# Reading an antibody interface with a HicB antitoxin

The target is a type II toxin-antitoxin system HicB family antitoxin from Rossellomorea marisflavi, possibly a single domain of it.

Target sequence: MSSVIYKYYAVIEEEQEEDGSSAFIVSFPDLDNVFTDGDTLEEAVKHAWEVLVSMLWICEEDGTPFSPPSPVSTLKDRLKEGDSLVLIEVDTDKDGLE

Starting antibody Fv, numbered sequentially along each chain: VH: QVQLQQSGAELVRAGSSVKMSCKASGYTRTRSYNNWVKQRPGQGLEWIGYIYPEDGDTSYNEKFKGKTTLTVDRSSSTAYMQLRSLTSEDAAVYFCARDGSRHYIFGSITLDSWGQGTTLTVSS VL: DIQMTQTTSSLSASLGDRVTISCRASQDKLPLVNWYQQKPDGTVKLLIYYAISLESGVPSRFSGSGSGTDYSLTISNLEHEDIATYFCQQGRNLPPTFGGGTKLEIK

Backbone model:
Amino acid sequence: MSSVIYKYYAVIEEEQEEDGSSAFIVSFPDLDNVFTDGDTLEEAVKHAWEVLVSMLWICEEDGTPFSPPSPVSTLKDRLKEGDSLVLIEVDTDKDGLE
Amino acid sequence: QVQLQQSGAELVRAGSSVKMSCKASGYTRTRSYNNWVKQRPGQGLEWIGYIYPEDGDTSYNEKFKGKTTLTVDRSSSTAYMQLRSLTSEDAAVYFCARDGSRHYIFGSITLDSWGQGTTLTVSS
Amino acid sequence: DIQMTQTTSSLSASLGDRVTISCRASQDKLPLVNWYQQKPDGTVKLLIYYAISLESGVPSRFSGSGSGTDYSLTISNLEHEDIATYFCQQGRNLPPTFGGGTKLEIK
């Protein structure tokens, strides 16, 4: 497979858990049914990268189509107050998608 | 760590119903599905279905749709499975299990926490 | 439904051995194979998810591999606590389905 760089925005929302701790919930506006979370914002960003790598690997291995990334301008109007918008980049050659 | 505590063993007559419980405790992600799995003695595992505690949404294995009802009581963090019209084929160990994996892709099912199992014996 | 086949139902090995348990899916779409351990007392835990990823708290001597229809669980440096039955499970499509299990014994 030729080297491709994928860039998707993740939306990260902070939520309070039942025990009073925080969770940072990750979703991708362009990728339905791809989620993760973290106990801190930094961990959530790392997990966002991990889940995106995994999704890309699965789709490339079995030929499942997936939506292309949207321009950031189309995403900003859809954010809720307090959401973080983070650009996640995956290089298929360097990030384990041989 | 999430713990799933299941109700105790049941001995029930053929033709009647039974309702068993699964209480969740500990840290729980907001996205968490309660699943049920059947294991007959010396046999493999069969997925029965899941319930999503937040809205009560369910999905059933077609094999179990007429046999099983899944419910949840959010106030006590307890999920329930009712089996009806019991026969000898229903005698098994029943596990509850959580799908609460950190990474979620394509609606995948990964059972990352399991209860201890509830043994059901059916008498004639 | 996707069928998951573990052709080896029982396996005997010695302490310190490397053992491999095989699992085959009935179709070649990536089945998101998970591996579970059921101890003799009946307790079940997740070992490997998505074919290769190690669940938190699981010893690194467990590893998963595979692609297409063929998947494996490998246990290196076998220990007495590894006496168990091992199940593969596809998690891609409802209903999720399990292999028949491979019972590991220490001789």

All structures and changes in binding described here are computational predictions, and none has been confirmed by measurement.

## The heavy-chain loops and the target's strands

The first mutant combines heavy-chain T28S and Y104K, and predicted binding is greatly improved. Position 28 gives up only a faint contact with target E17. In CDR-H3, lysine loses the tyrosine's contact with target N33 but still lies against F35, with the same backbone hydrogen bond. Light-chain L30 gains a backbone hydrogen bond to target D62. Added positive charge may suit this acidic target, but the contacts do not explain so large a gain. Both edits are carried forward.

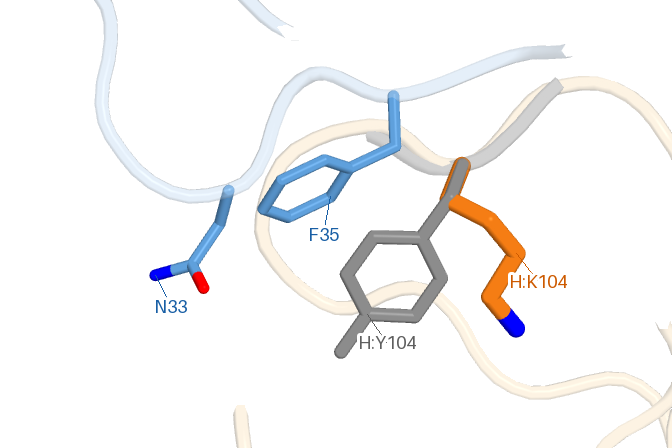
Heavy-chain Y104K beside target N33 and F35, with the old side chain gray, the new one orange and target residues blue. Here and below, any dashes link polar atoms that lie close in one sampled model; only those that persist from model to model count as bonds in the text.

Heavy-chain R31W with F106T is predicted to weaken binding sharply. R31 had touched target I25, while F106 covered M55, I58 and C59 on the target's helix. The mutant cannot be placed reliably, so its contacts are unknown, though threonine is probably too small for that hydrophobic patch.

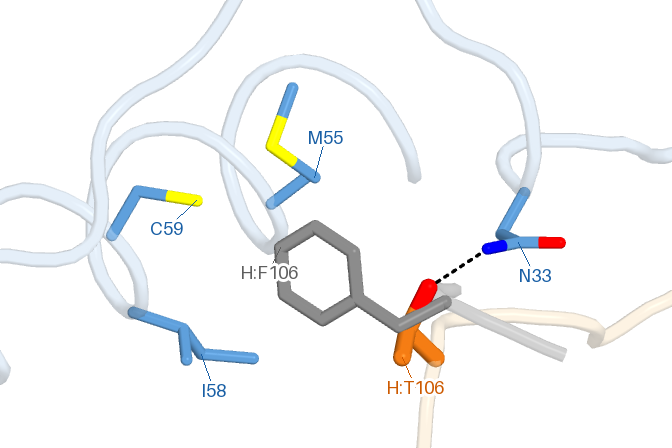
Heavy-chain F106T with target N33, M55, I58 and C59.

Heavy-chain S101L with F106W is expected to give a stronger binder. Serine made no lasting contact, whereas leucine reaches target I25, F35, T36 and D37. Tryptophan keeps the helix contacts and the backbone hydrogen bond to target N33, and now rests against that residue too. The pose shifts: heavy-chain R31 pairs with target E15, and heavy-chain R102 trades its salt bridge with target D37 for one with E50. Both edits plausibly bury more nonpolar surface, and both join the running best.

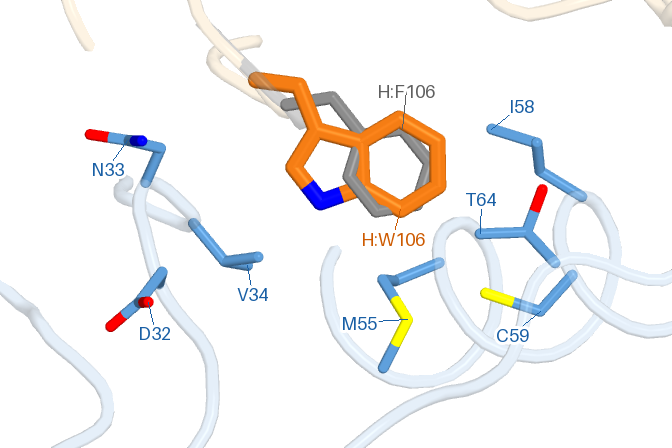
Heavy-chain F106W among target N33, M55, I58 and C59.

With heavy-chain R29F and L101P, the design is far less likely to bind, by the model. R29 had formed salt bridges with target D37 and D39, which phenylalanine cannot do, and proline replaces the leucine lying across the target's strands. No dependable pose emerges to show which matters more.

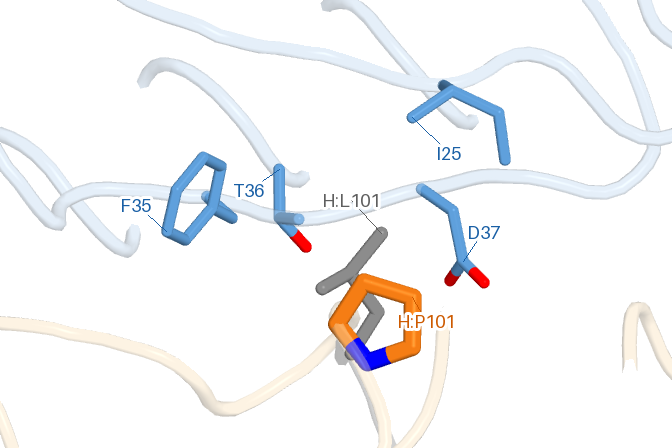
Heavy-chain L101P with target I25, F35, T36 and D37.

## The target's helix and the surrounding loops

Pairing heavy-chain I105M with light-chain Y50L reduces predicted binding. Methionine retains isoleucine's contacts with target V51, S54, M55 and I58 and adds V34, but leucine only grazes target S54, where tyrosine had rested. Heavy-chain R102 also swings from target E50 back to D37. Reaching an extra residue does not guarantee a better fit.

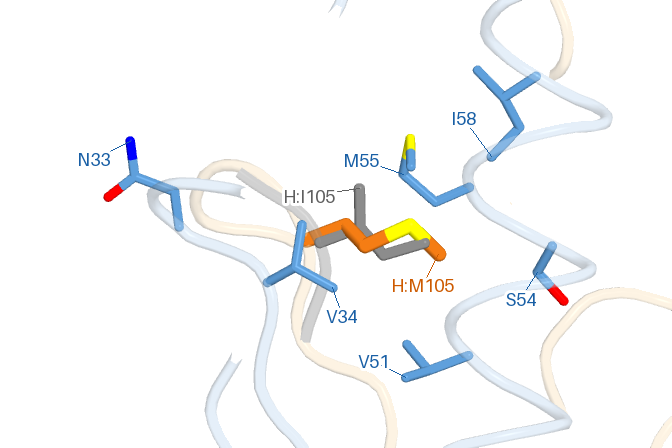
Heavy-chain I105M near target V34, V51, S54, M55 and I58.

Light-chain I52R, on its own, is predicted to strengthen binding. Arginine preserves the contact with target W57 and adds a hydrogen bond to the backbone of G96, although light-chain Y50 leaves target S54. The likely advantage is a long side chain that can lie along an aromatic ring and still offer a polar tip beyond it. The running best now carries R52.

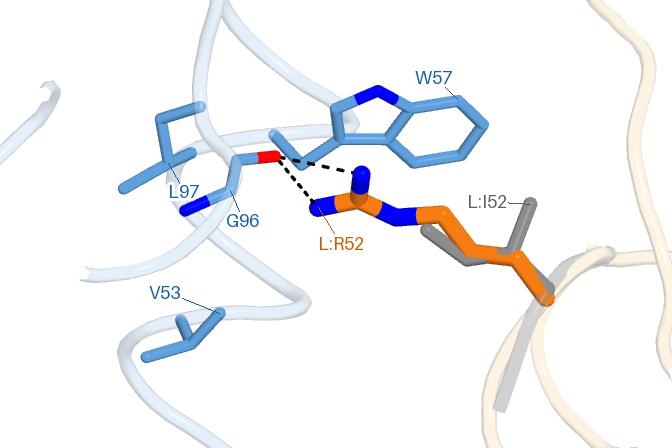
Light-chain I52R beside target W57 and G96.

Heavy-chain I105M with light-chain L32V leaves predicted binding essentially unchanged. Methionine exchanges target V51 for I58, while the shorter valine no longer reaches I58. Light-chain P31 moves onto that residue and light-chain S67 hydrogen-bonds to target E61, but light-chain L30 loses its helix contacts. Gains and losses seem to cancel, and neither edit is kept.

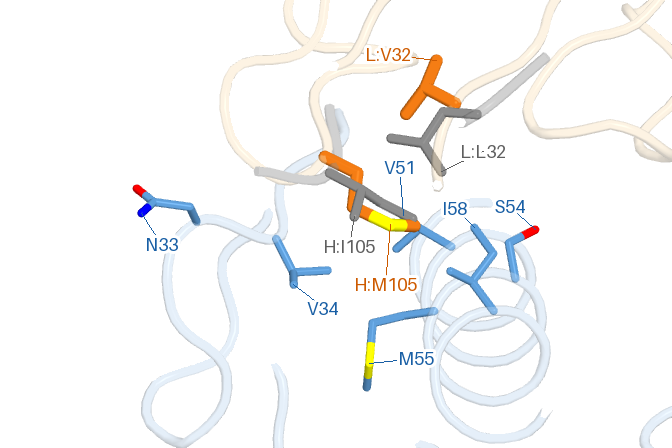
Heavy-chain I105M and light-chain L32V with target V51, S54, M55 and I58.

The mutant with heavy-chain L101P and light-chain R52S is expected to be a much weaker binder. It replaces both the leucine against target I25, F35 and T36 and the arginine spanning W57 and G96. Its pose is too uncertain to interpret, though serine is presumably too short to do the arginine's job.

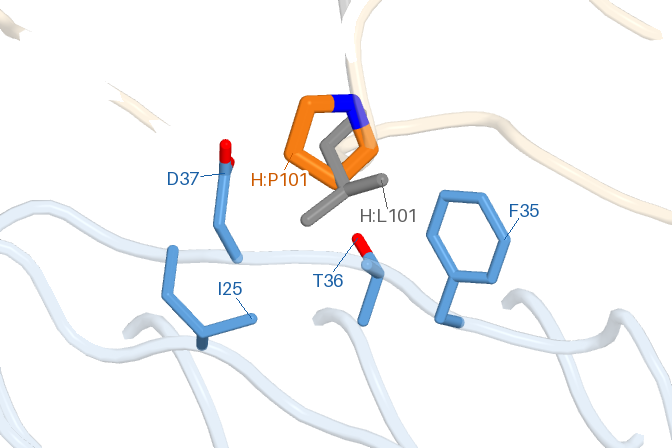
Heavy-chain L101P next to target I25, F35, T36 and D37.

Heavy-chain T30Y and G107R together lower predicted binding. The original residues only skimmed the target, threonine at E15 and E17 and glycine at N33. Tyrosine now meets target D37, and arginine finds no regular partner. The pose shifts, pulling heavy-chain L101 off target I25 and F35 and breaking the salt bridge from heavy-chain R31 to target E15. The added bulk apparently costs more than it brings.

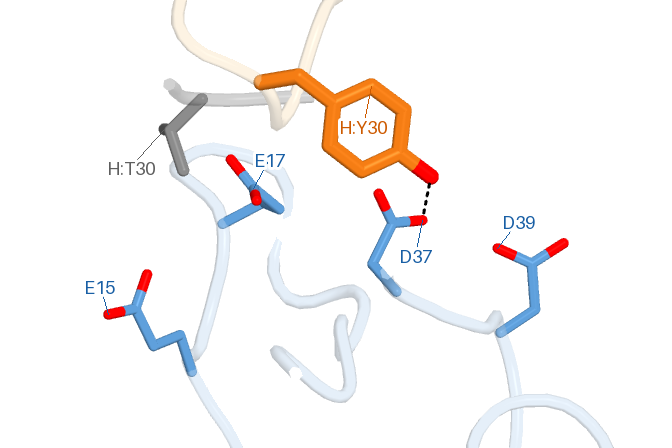
Heavy-chain T30Y near target E15, E17 and D37.

Light-chain R52G with R92H is predicted to weaken binding greatly. Neither new residue holds on to the target, so the contact with W57, the hydrogen bond to G96 and R92's salt bridge with D62 all disappear. Both ends of the light chain's footprint are loosened at once, and their shares cannot be separated.

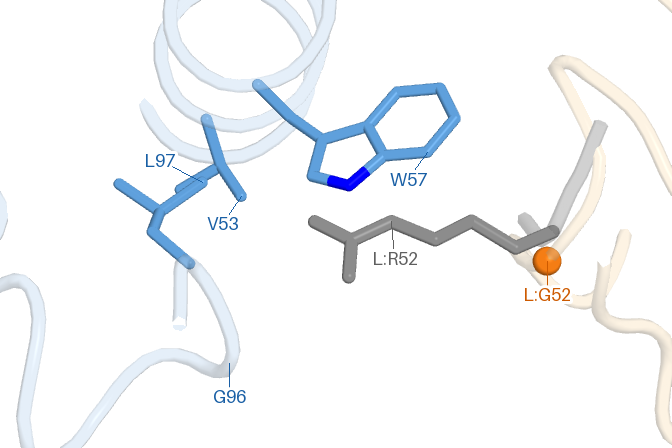
Light-chain R52G with target W57 and G96.

Heavy-chain W106Q and light-chain R52W make the design much less likely to bind, by the model. Glutamine keeps the backbone hydrogen bond to target N33 but leaves M55, I58 and C59. The new tryptophan still meets target W57, without the bond to G96. Backbone pairing and ring contact seem unable to make up for the lost hydrophobic cover and polar tip.

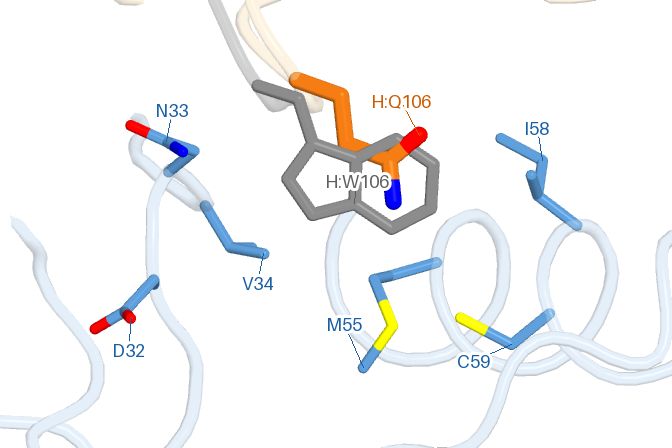
Heavy-chain W106Q with target N33, M55, I58 and C59.

## The charged contacts and the edge of the sheet

Predicted binding falls steeply with heavy-chain R29N and R102N. Short, neutral N29 forfeits the salt bridges to target D37 and D39, and N102 loses the hydrogen bonds to target T36 and H47. The pose moves, and heavy-chain K104 loses its backbone pairing with target F35. The two arginines may together hold the loops in register with the strand.

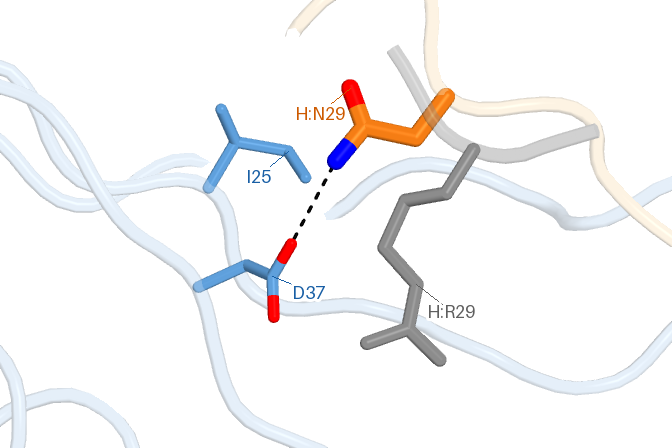
Heavy-chain R29N near target I25 and D37, with the old binder superimposed on the new pose.

Heavy-chain L101H with light-chain R92M is also expected to be a far weaker binder. A polar ring replaces the leucine against target I25 and F35, and methionine cannot form a salt bridge with target D62. Without a trustworthy pose, these remain only possible causes.

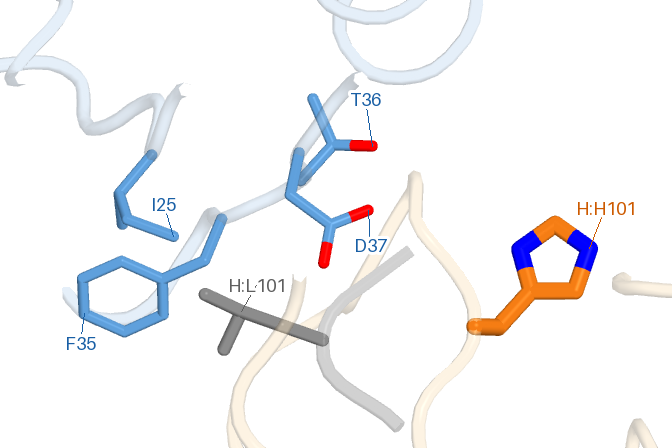
Heavy-chain L101H with target I25, F35, T36 and D37, the mutant overlaid on the earlier design's pose.

Heavy-chain R29F and L101P return, now alongside light-chain R52, and predicted binding is again greatly reduced. This time there is a pose to read. Proline touches target F35, T36 and D37 and makes a backbone hydrogen bond with T36, but misses I25. Phenylalanine makes no lasting contact, leaving target D37 and D39 without their arginine. Lost charge pairing and shorter reach could both contribute.

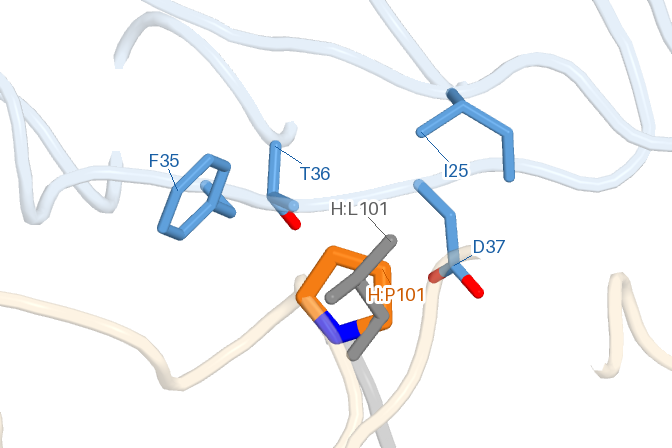
Heavy-chain L101P against target F35, T36 and D37, with I25 nearby.

## The light-chain side of the interface

Light-chain R92K makes no appreciable difference to predicted binding. Lysine only brushes target D62, where arginine formed a salt bridge, while light-chain Y50 gains contacts with target S54 and I58. That salt bridge therefore looks dispensable, at least when the positive charge remains. The running best keeps R92.

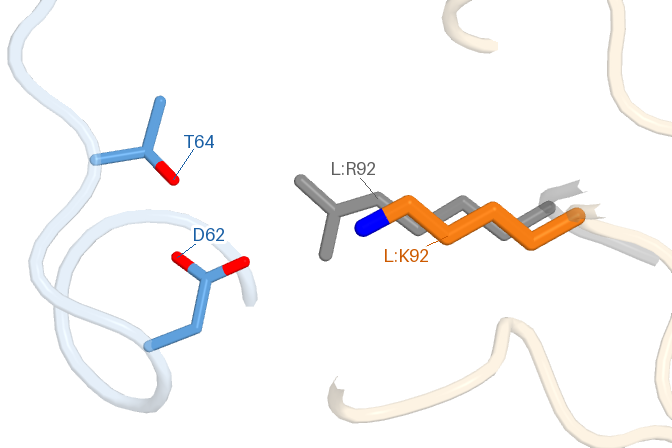
Light-chain R92K near target D62 and T64.

Light-chain L32M with Y49P improves predicted binding. Methionine touches target I58 as leucine did, and proline, in the framework, drops the tyrosine's slight contacts with target E50 and S54. Light-chain P31 takes over target W57 and I58 from light-chain L30, and heavy-chain W106 reaches target T64. The benefit may come from this resettling, since neither edit adds a contact of its own. Both are carried forward.

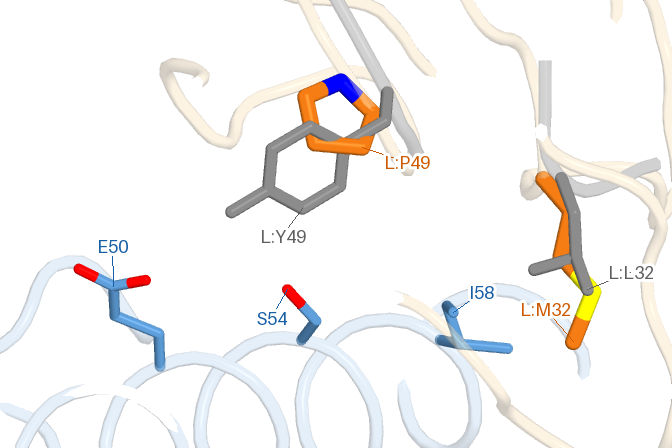
Light-chain L32M and Y49P with target E50, S54 and I58.

Heavy-chain L101Y with light-chain Y50M is predicted to weaken binding severely. The antibody adopts a different pose. Y101 abandons target I25, F35 and D37 to hydrogen-bond with H47 and E50, while M50 exchanges target I58 for E50, V53 and W57, keeping S54. Tyrosine may be too bulky for the leucine's site, though its effect is not isolated.

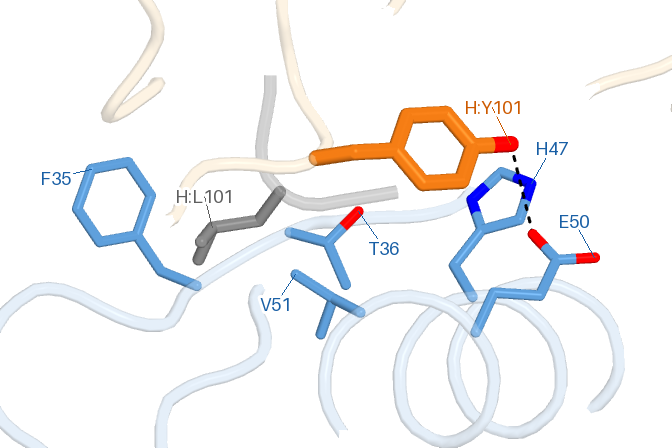
Heavy-chain L101Y with target F35, H47 and E50, the old binder superimposed on the new pose.

## What this target wants from a binder

The best design overall carries heavy-chain T28S, S101L, Y104K and F106W with light-chain L32M, Y49P and I52R. It has a confidently modelled interface and is expected to be a much stronger binder than the start.

Final sequence: VH: QVQLQQSGAELVRAGSSVKMSCKASGYSRTRSYNNWVKQRPGQGLEWIGYIYPEDGDTSYNEKFKGKTTLTVDRSSSTAYMQLRSLTSEDAAVYFCARDGLRHKIWGSITLDSWGQGTTLTVSS VL: DIQMTQTTSSLSASLGDRVTISCRASQDKLPMVNWYQQKPDGTVKLLIPYARSLESGVPSRFSGSGSGTDYSLTISNLEHEDIATYFCQQGRNLPPTFGGGTKLEIK

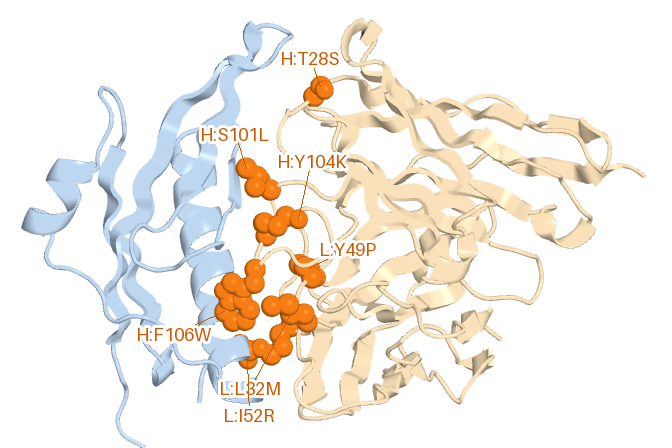
The whole final complex, with the target pale blue, the binder pale orange and side chains that differ from the start as orange spheres.

The predictions favor a CDR-H3 that pairs its backbone with target N33 and F35 and places hydrophobic side chains on either side. In the heavy chain, that means leucine at 101 against target I25 and F35, isoleucine at 105 against V51 and M55, and a large aromatic at 106 over M55, I58 and C59. Lysine serves at heavy-chain 104, where the pairing with target F35 needs no ring.

Around this core, they favor long, basic side chains: heavy-chain R29 for target D37 and D39, heavy-chain R102 for H47 and E50, and light-chain R52 for W57 and G96. Only the last of these is supported by a single edit. Light-chain P31, M32 and Y50 cover target I58, while light-chain 92 tolerates lysine.

Judging from paired edits, the changes to avoid are smaller polar residues at heavy-chain 106, proline or rings at heavy-chain 101, and loss of the arginines at heavy-chain 29 and 102 or light-chain 52. Extra bulk at the rim also looks risky when it displaces the core contacts.